Designing a minibinder for a Photorhabdus DUF551 protein

The target is a DUF551 domain-containing protein from Photorhabdus.

Target sequence: MGKMTFVVEYEDGKEPAASFNTDILGGRLVIISLGDRVTPEWISIEDELPSERIGSNILLVTDAQGFVTCDWFNHCIGDFEENSSNVTHWMELPEPPEEVKLNNELEGVE

Starting binder: SPSLSPAERARVREFRRDLYQEAAREIQEAAQRGASREALEAIAEEYYQEFRREYPNYDPDYTEQFLELLLAYIRVLLLLRQ

Here is the predicted structure of the unmutated complex.
């Protein structure tokens, strides 16, 4: 069975109620996500800041000069912890491989 | 804790920020030269020890956050090298 991914844009408030097994162009809808999950890209701080949960994780950040490094977002000050006032874009780090997750569990690290 | 003033805490925050930026640049430069993971981690450890020497009585969780961030950065740099 082959799979295809579509990203569809709707006007705010006109999003349809979609559920698993909905017919889409003769196929069955098997995965539903809010937003565009196909294009992994930098998120501008002008568009969105990390949520409290996401910001407590280590993130990738970049500045106007293109220097990429890691940081946290500190909601108490409303800015990134180590790169305050310099960050222009951020993104989440991918989850580590399953092999690494198992080792961390055995060592008592999340 | 009543042991540290707001001004002292602010100074430590500024020190950590400056030291992180310095360490991250040195680690990036070494990674560009092909340094091994062990060599990159040694750089991070040197900066961590500098932080510990400057503020030996400061909250160890706070100073360990510094090292954690540098180690995460090293992992990212090594991933990008592939």
């Amino acid at each position: 069975m082959g799979k295809m991914t579509f990203v569809v844009e709707y006007e705010d408030g006109k999003e349809p109620a979609a559920s698993f097994n909905t017919d889409i162009l003769g196929g069955r809808l098997v995965i539903i996500s809010l937003g565009d999950r196909v294009t992994p890209e930098w998120i501008s701080i002008e568009d969105e800041l990390p949520s409290e949960r996401i910001g407590s994780n280590i993130l990738l950040v970049t500045d106007a000069q293109g220097f990429v490094t890691c940081d946290w977002f500190n909601h108490c000050i409303g800015d990134f912890e180590e790169n305050s006032s310099n960050v222009t874009h951020w993104m989440e780090l991918p989850e580590p491989p399953e092999e690494v997750k198992l080792n961390n569990e055995l060592e008592g690290v999340e | 804790s009543p042991s540290l003033s707001p001004a002292e805490r602010a100074r430590v925050r500024e020190f950590r920020r400056d030291l992180y930026q310095e360490a991250a640049r040195e680690i990036q430069e070494a990674a560009q030269r092909g340094a091994s993971r062990e060599a990159l981690e040694a750089i991070a450890e040197e900066y961590y020890q500098e932080f510990r020497r400057e503020y030996p009585n400061y909250d160890p969780d706070y100073t360990e956050q510094f090292l954690e961030l540098l180690l995460a950065y090293i992992r990212v740099l090594l991933l990008l090298r592939q």

The structures and binding effects described here may be plausible, but all are computed rather than measured.

The first round makes two replacements in the binder's third helix, Glu68Asp and Tyr73Glu. Glu68 rests against target Ile58, while Tyr73 lies along the target strand at Val68, Thr69 and Cys70 and hydrogen bonds to the Val68 backbone. The pair ranks far worse than the start. No reliable binding pose emerges, possibly because a charged glutamate is a poor substitute for a ring covering that strand.

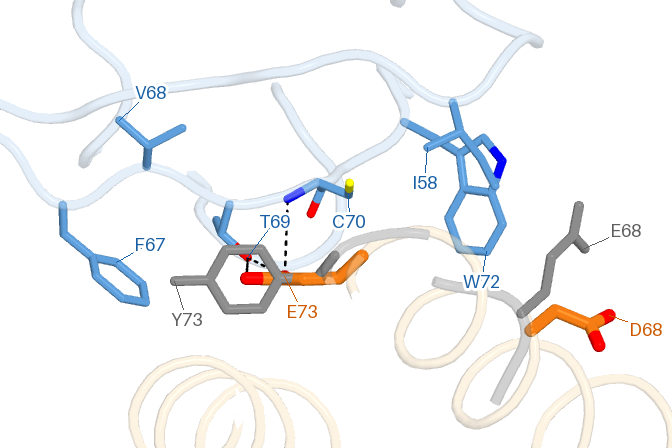
Tyr73Glu and Glu68Asp near target Ile58, Val68, Thr69 and Cys70, with old side chains gray, new ones orange and target residues blue. Here and below, any dashes link polar atoms that lie close in one sampled model; some don't hold up in repeat predictions, and the text doesn't count them.

The starting sequence remains the working design and next receives Gln21Lys and Tyr73Ile. Gln21, in the first helix, hydrogen bonds to the backbone of target loop residue Glu82. This variant is predicted to bind far worse. Its placement is uncertain, and either replacement could be responsible.

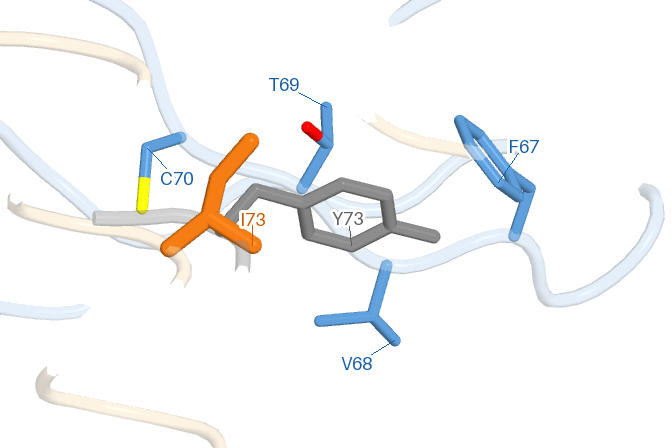
Tyr73Ile beside target Phe67, Val68, Thr69 and Cys70.

Tyr73Trp alone puts a larger ring in place of the strand-covering tyrosine. It is predicted to be harmless but no real gain, so tyrosine stays. Tryptophan covers the same target residues without the backbone hydrogen bond, and binder Tyr20 now also leans on target Thr69. A broad aromatic surface may matter more here than that bond.

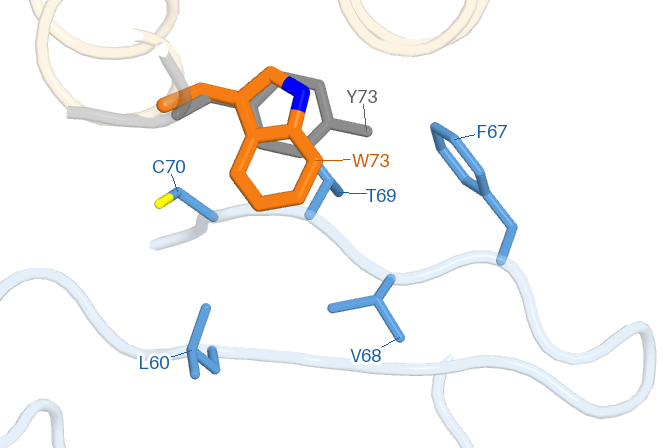
Tyr73Trp with target Leu60, Val68, Thr69 and Cys70.

Tyr20Leu and Gln21Lys change neighbors in the first helix. Both original residues contact target Glu82, and Tyr20 also hydrogen bonds to target Thr69 and the Cys70 backbone. The combination is computed to be strongly unfavorable. No dependable complex is modelled, and leucine's inability to make those hydrogen bonds may contribute.

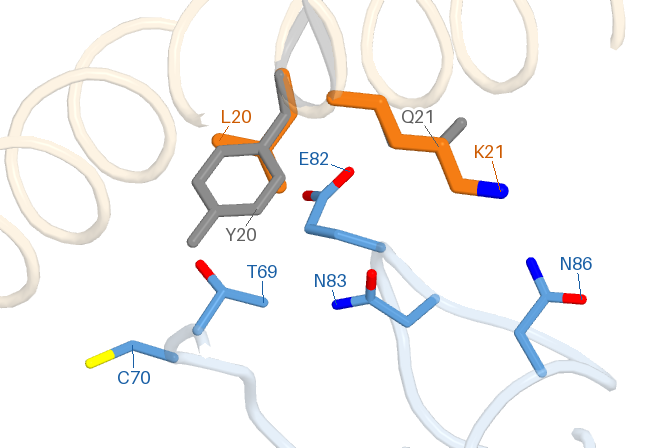
Tyr20Leu and Gln21Lys, laid onto the earlier pose, near target Thr69, Cys70 and Glu82.

Tyr20Ala trims the same tyrosine, which spans the target's strand and loop, to a methyl group. The design ranks worse. Alanine still touches target Glu82 but makes neither hydrogen bond, suggesting that reaching the strand is part of this position's job.

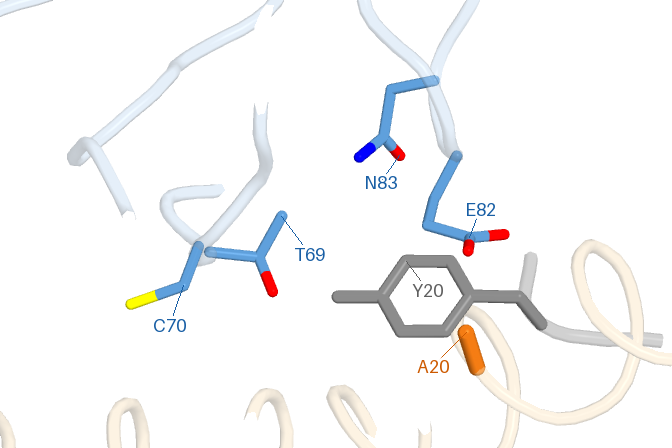
Tyr20Ala with target Thr69, Cys70, Glu82 and Asn83.

One helical turn along, Ala24Val enlarges a binder residue that only grazes target Phe67 and Thr69. Predicted binding is essentially unchanged, and the replacement is not kept. Valine settles against target Thr69, but binder Tyr20 loses its hydrogen bond to that residue and binder Tyr73 its packing against target Val68. The gain and losses may cancel.

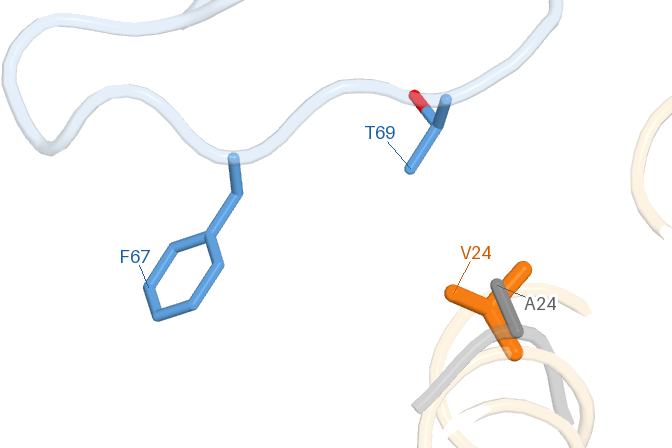
Ala24Val beside target Phe67 and Thr69.

Leu69Gln changes a third-helix residue nestled among target Ile58, Cys70, Asp71, Trp72 and Glu82. It is predicted to impair binding severely. The variant has no trustworthy pose, perhaps because a long, flexible side chain ending in an amide fits this crowded spot poorly.

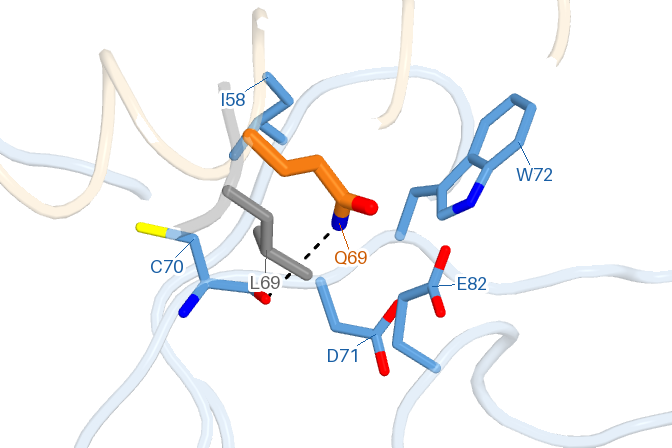
Leu69Gln among target Ile58, Cys70, Asp71, Trp72 and Glu82.

The next round pairs Tyr20Phe, at the position bonded to target Thr69 and Cys70, with Glu68Tyr, at the one touching target Ile58. Together they are predicted to be harmful, and the binding geometry is unresolved. Phenylalanine lacks the hydrogen-bonding hydroxyl, though added bulk at binder position 68 could also be the cause.

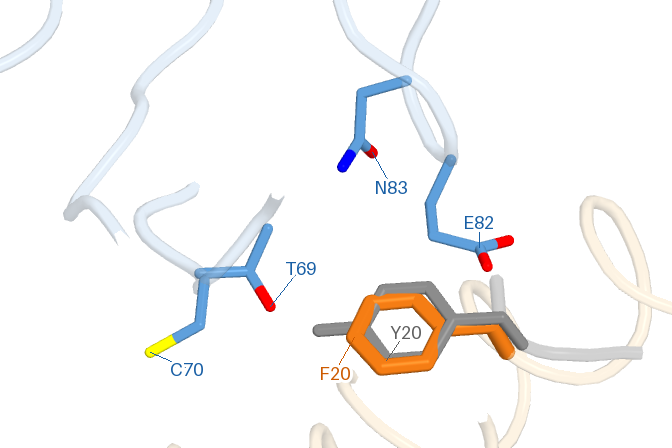
Tyr20Phe near target Thr69, Cys70, Glu82 and Asn83.

Tyr73Thr exchanges the ring lying over target Val68, Thr69 and Cys70 for a small polar side chain. The result is predicted to bind worse. Threonine touches target Thr69 and hydrogen bonds to it and the Cys70 backbone. Binder Gln28 also gains a bond to the target's Val68 backbone, and binder Ala72 meets target Cys70. These additions apparently cannot make up for the ring.

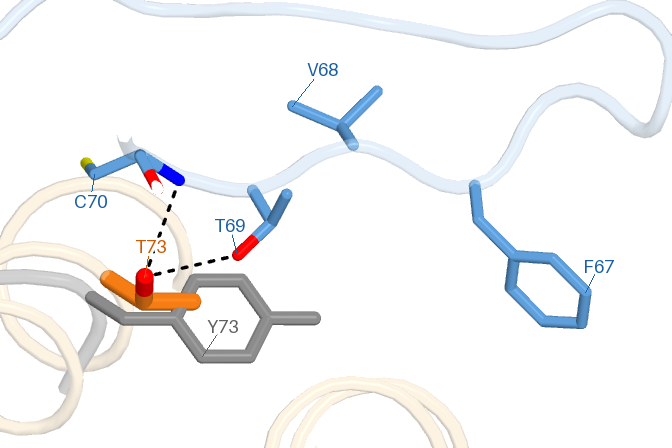
Tyr73Thr beside target Phe67, Val68, Thr69 and Cys70.

Tyr20Thr and Tyr73Ala shrink both binder tyrosines that bond to the target strand. This variant ranks worse and cannot be placed with confidence. The likely cost is lost reach and surface, though the two effects cannot be separated.

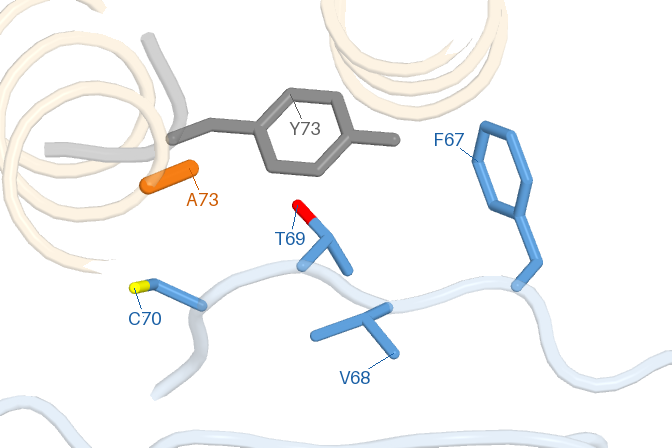
Tyr73Ala with target Phe67, Val68, Thr69 and Cys70.

Tyr20Leu returns alongside Ala72Arg, which replaces a small third-helix residue touching target Ile58. The pair is computed to be highly unfavorable, with no clear pose. Leucine gives up the bonds to the strand, and arginine may be too large and charged to sit beside an isoleucine.

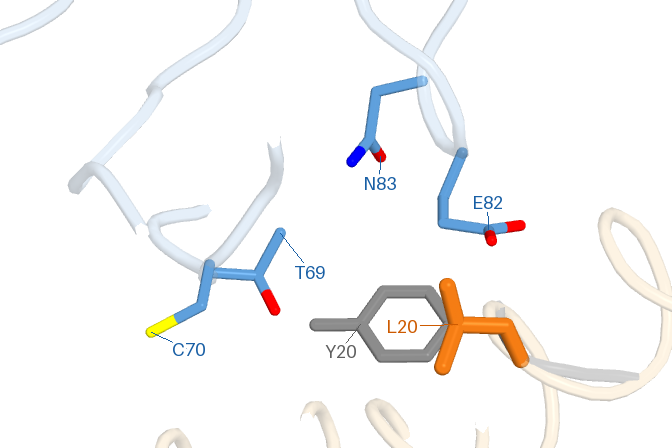
Tyr20Leu, laid onto the earlier pose, near target Thr69, Cys70 and Glu82.

Tyr20His and Leu69Thr alter the strand-bonding tyrosine and the leucine that sits between target Ile58, Trp72 and their neighbors. The pair is predicted to improve binding, and both enter the working design. Histidine keeps the hydrogen bonds to target Thr69 and the Cys70 backbone, along with the Glu82 contact. The binder's new Thr69 touches target Cys70, Asp71 and Glu82, but not Ile58 or Trp72.

Elsewhere, binder Arg13 gains a salt bridge to target Asp79, and binder Arg17 moves from target Glu82 to Asn83 and the Ser84 backbone. The smaller side chains may let the first helix settle more snugly, but neither can be credited alone.

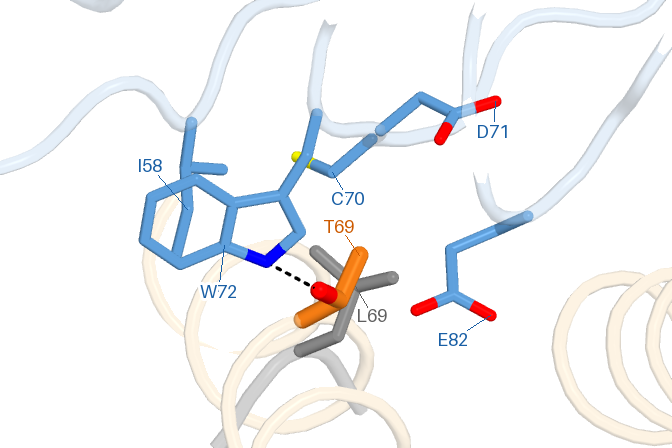
Leu69Thr among target Ile58, Cys70, Asp71, Trp72 and Glu82.

Gln28Gly removes a first-helix side chain that now only brushes target Phe67. It ranks far worse than the new working design. Glycine makes no lasting contact, binder Arg25 leaves Phe67, and binder Arg13 and Arg16 lose salt bridges to target Asp79 and Glu81, respectively. Glycine tends to destabilize helices, which could explain such distant effects.

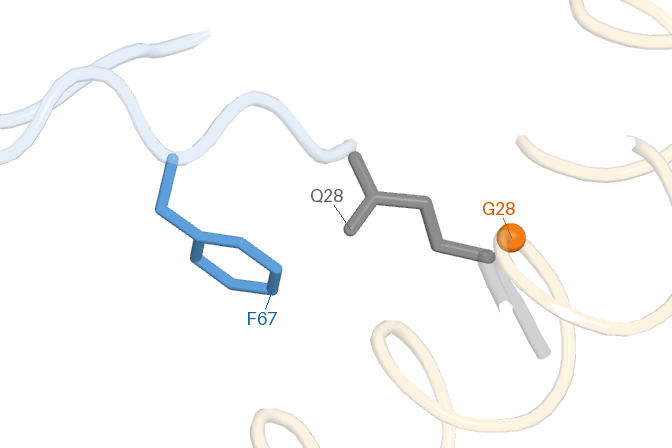
Gln28Gly beside target Phe67.

In the third helix, Gln65Met replaces a residue in faint contact with target Trp72 and Glu82. The replacement is predicted to be helpful and is carried forward. Methionine lies against target Ile58 and Trp72, the hydrophobic pair that binder Leu69 used to touch. Its flexible, nonpolar chain probably covers them better than an amide can.

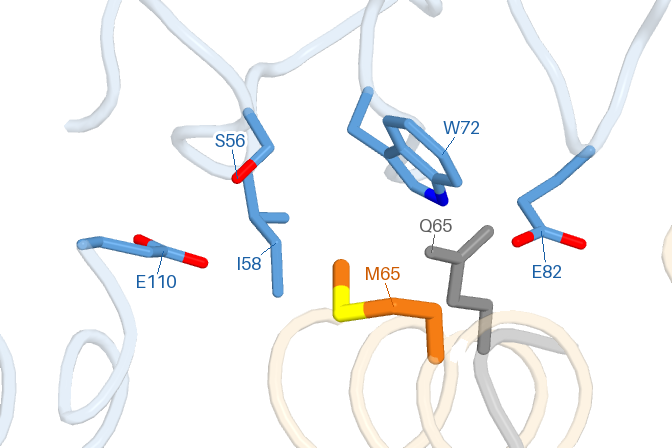
Gln65Met near target Ser56, Ile58, Trp72 and Glu82.

Arg16Ala comes next, with Leu79Phe. In the first helix, Arg16 forms salt bridges with target Glu81 and Glu82, while Leu79 in the third has no consistent target contact. Binding is predicted to be much worse. Alanine scarcely reaches Glu82, and phenylalanine finds no steady partner. Binder Arg17 also loses target Asn83 and Ser84, and binder Tyr62 its hydrogen bond to target Asn74. The missing salt bridges are the likeliest cause, although this round does not isolate them.

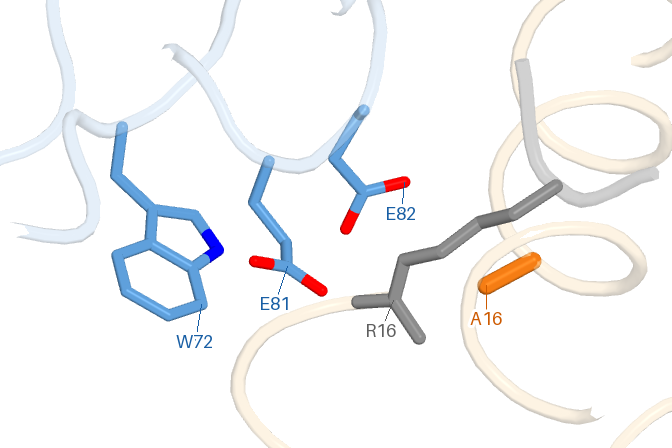
Arg16Ala with target Trp72, Glu81 and Glu82.

Tyr58Arg and Tyr73Gln change a binder loop residue that skims target Glu81 and the ring covering the target strand. They are predicted to be very harmful. Arginine makes no stable contact, while glutamine bonds to target Thr69 and touches Cys70 but leaves Val68. Binder His20 loses its own bond to target Thr69, and binder Arg17 its hold on the target loop, though binder Gln21, Gln28 and Tyr62 gain contacts. Losing the ring again looks costly, but the loop replacement may share the blame.

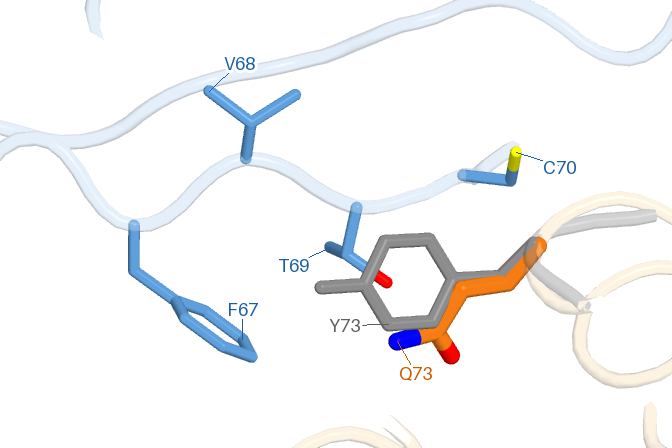
Tyr73Gln beside target Phe67, Val68, Thr69 and Cys70.

Arg9Tyr replaces a residue early in the first helix that has no persistent contact with the target. The design ranks worse, even though tyrosine rests on target Ile77 and hydrogen bonds to Glu81. The contacts do not explain this, although losing positive charge near an acidic surface is one possibility.

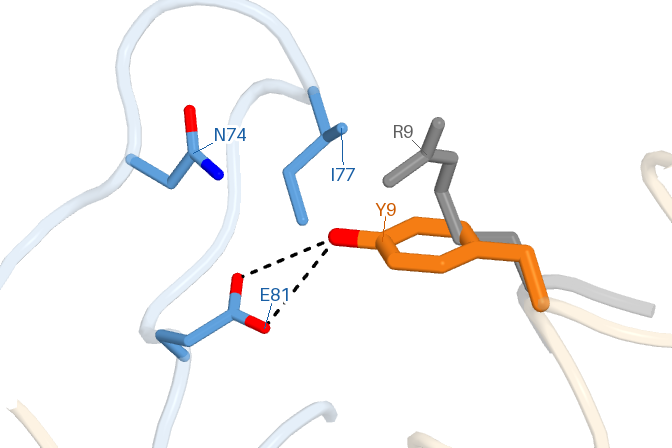
Arg9Tyr near target Asn74, Ile77 and Glu81.

The best design overall carries Tyr20His, Gln65Met and Leu69Thr. It ranks far better than the start, and its interface is predicted with confidence.

Final binder: SPSLSPAERARVREFRRDLHQEAAREIQEAAQRGASREALEAIAEEYYQEFRREYPNYDPDYTEMFLETLLAYIRVLLLLRQ

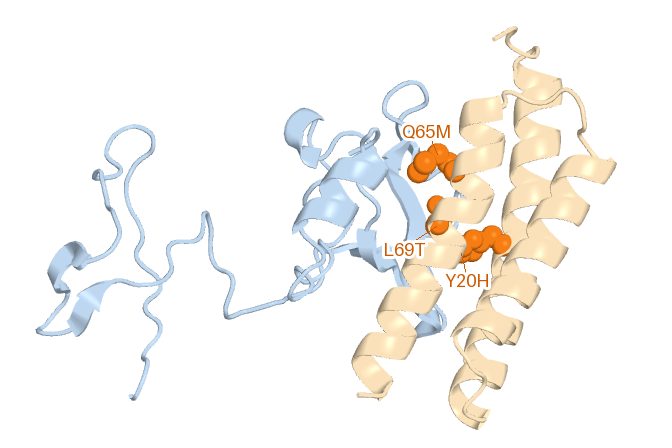
The final complex, with the target pale blue, the binder pale orange and side chains that differ from the start as orange spheres.

Against this target, the predictions favor a binder that holds the strand from Val68 to Cys70 with two rings. Binder position 73 needs a large aromatic, either tyrosine or tryptophan. Position 20 prefers a ring that can hydrogen bond, and does best as histidine paired with a compact threonine at binder position 69. Nonpolar side chains suit the adjacent hydrophobic patch, with binder Met65 on target Ile58 and Trp72, supported by binder Ala72 and Val76 on target Ile58 and Leu60. Arginines at binder positions 13, 16 and 17 engage the acidic and polar stretch from target Asp79 to Ser84.

The predictions argue against nonaromatic residues at binder positions 20 and 73, glutamine at 69 and glycine at 28, and probably against removing positive charge from the first helix. They also show that extra contacts alone do not guarantee better computed binding.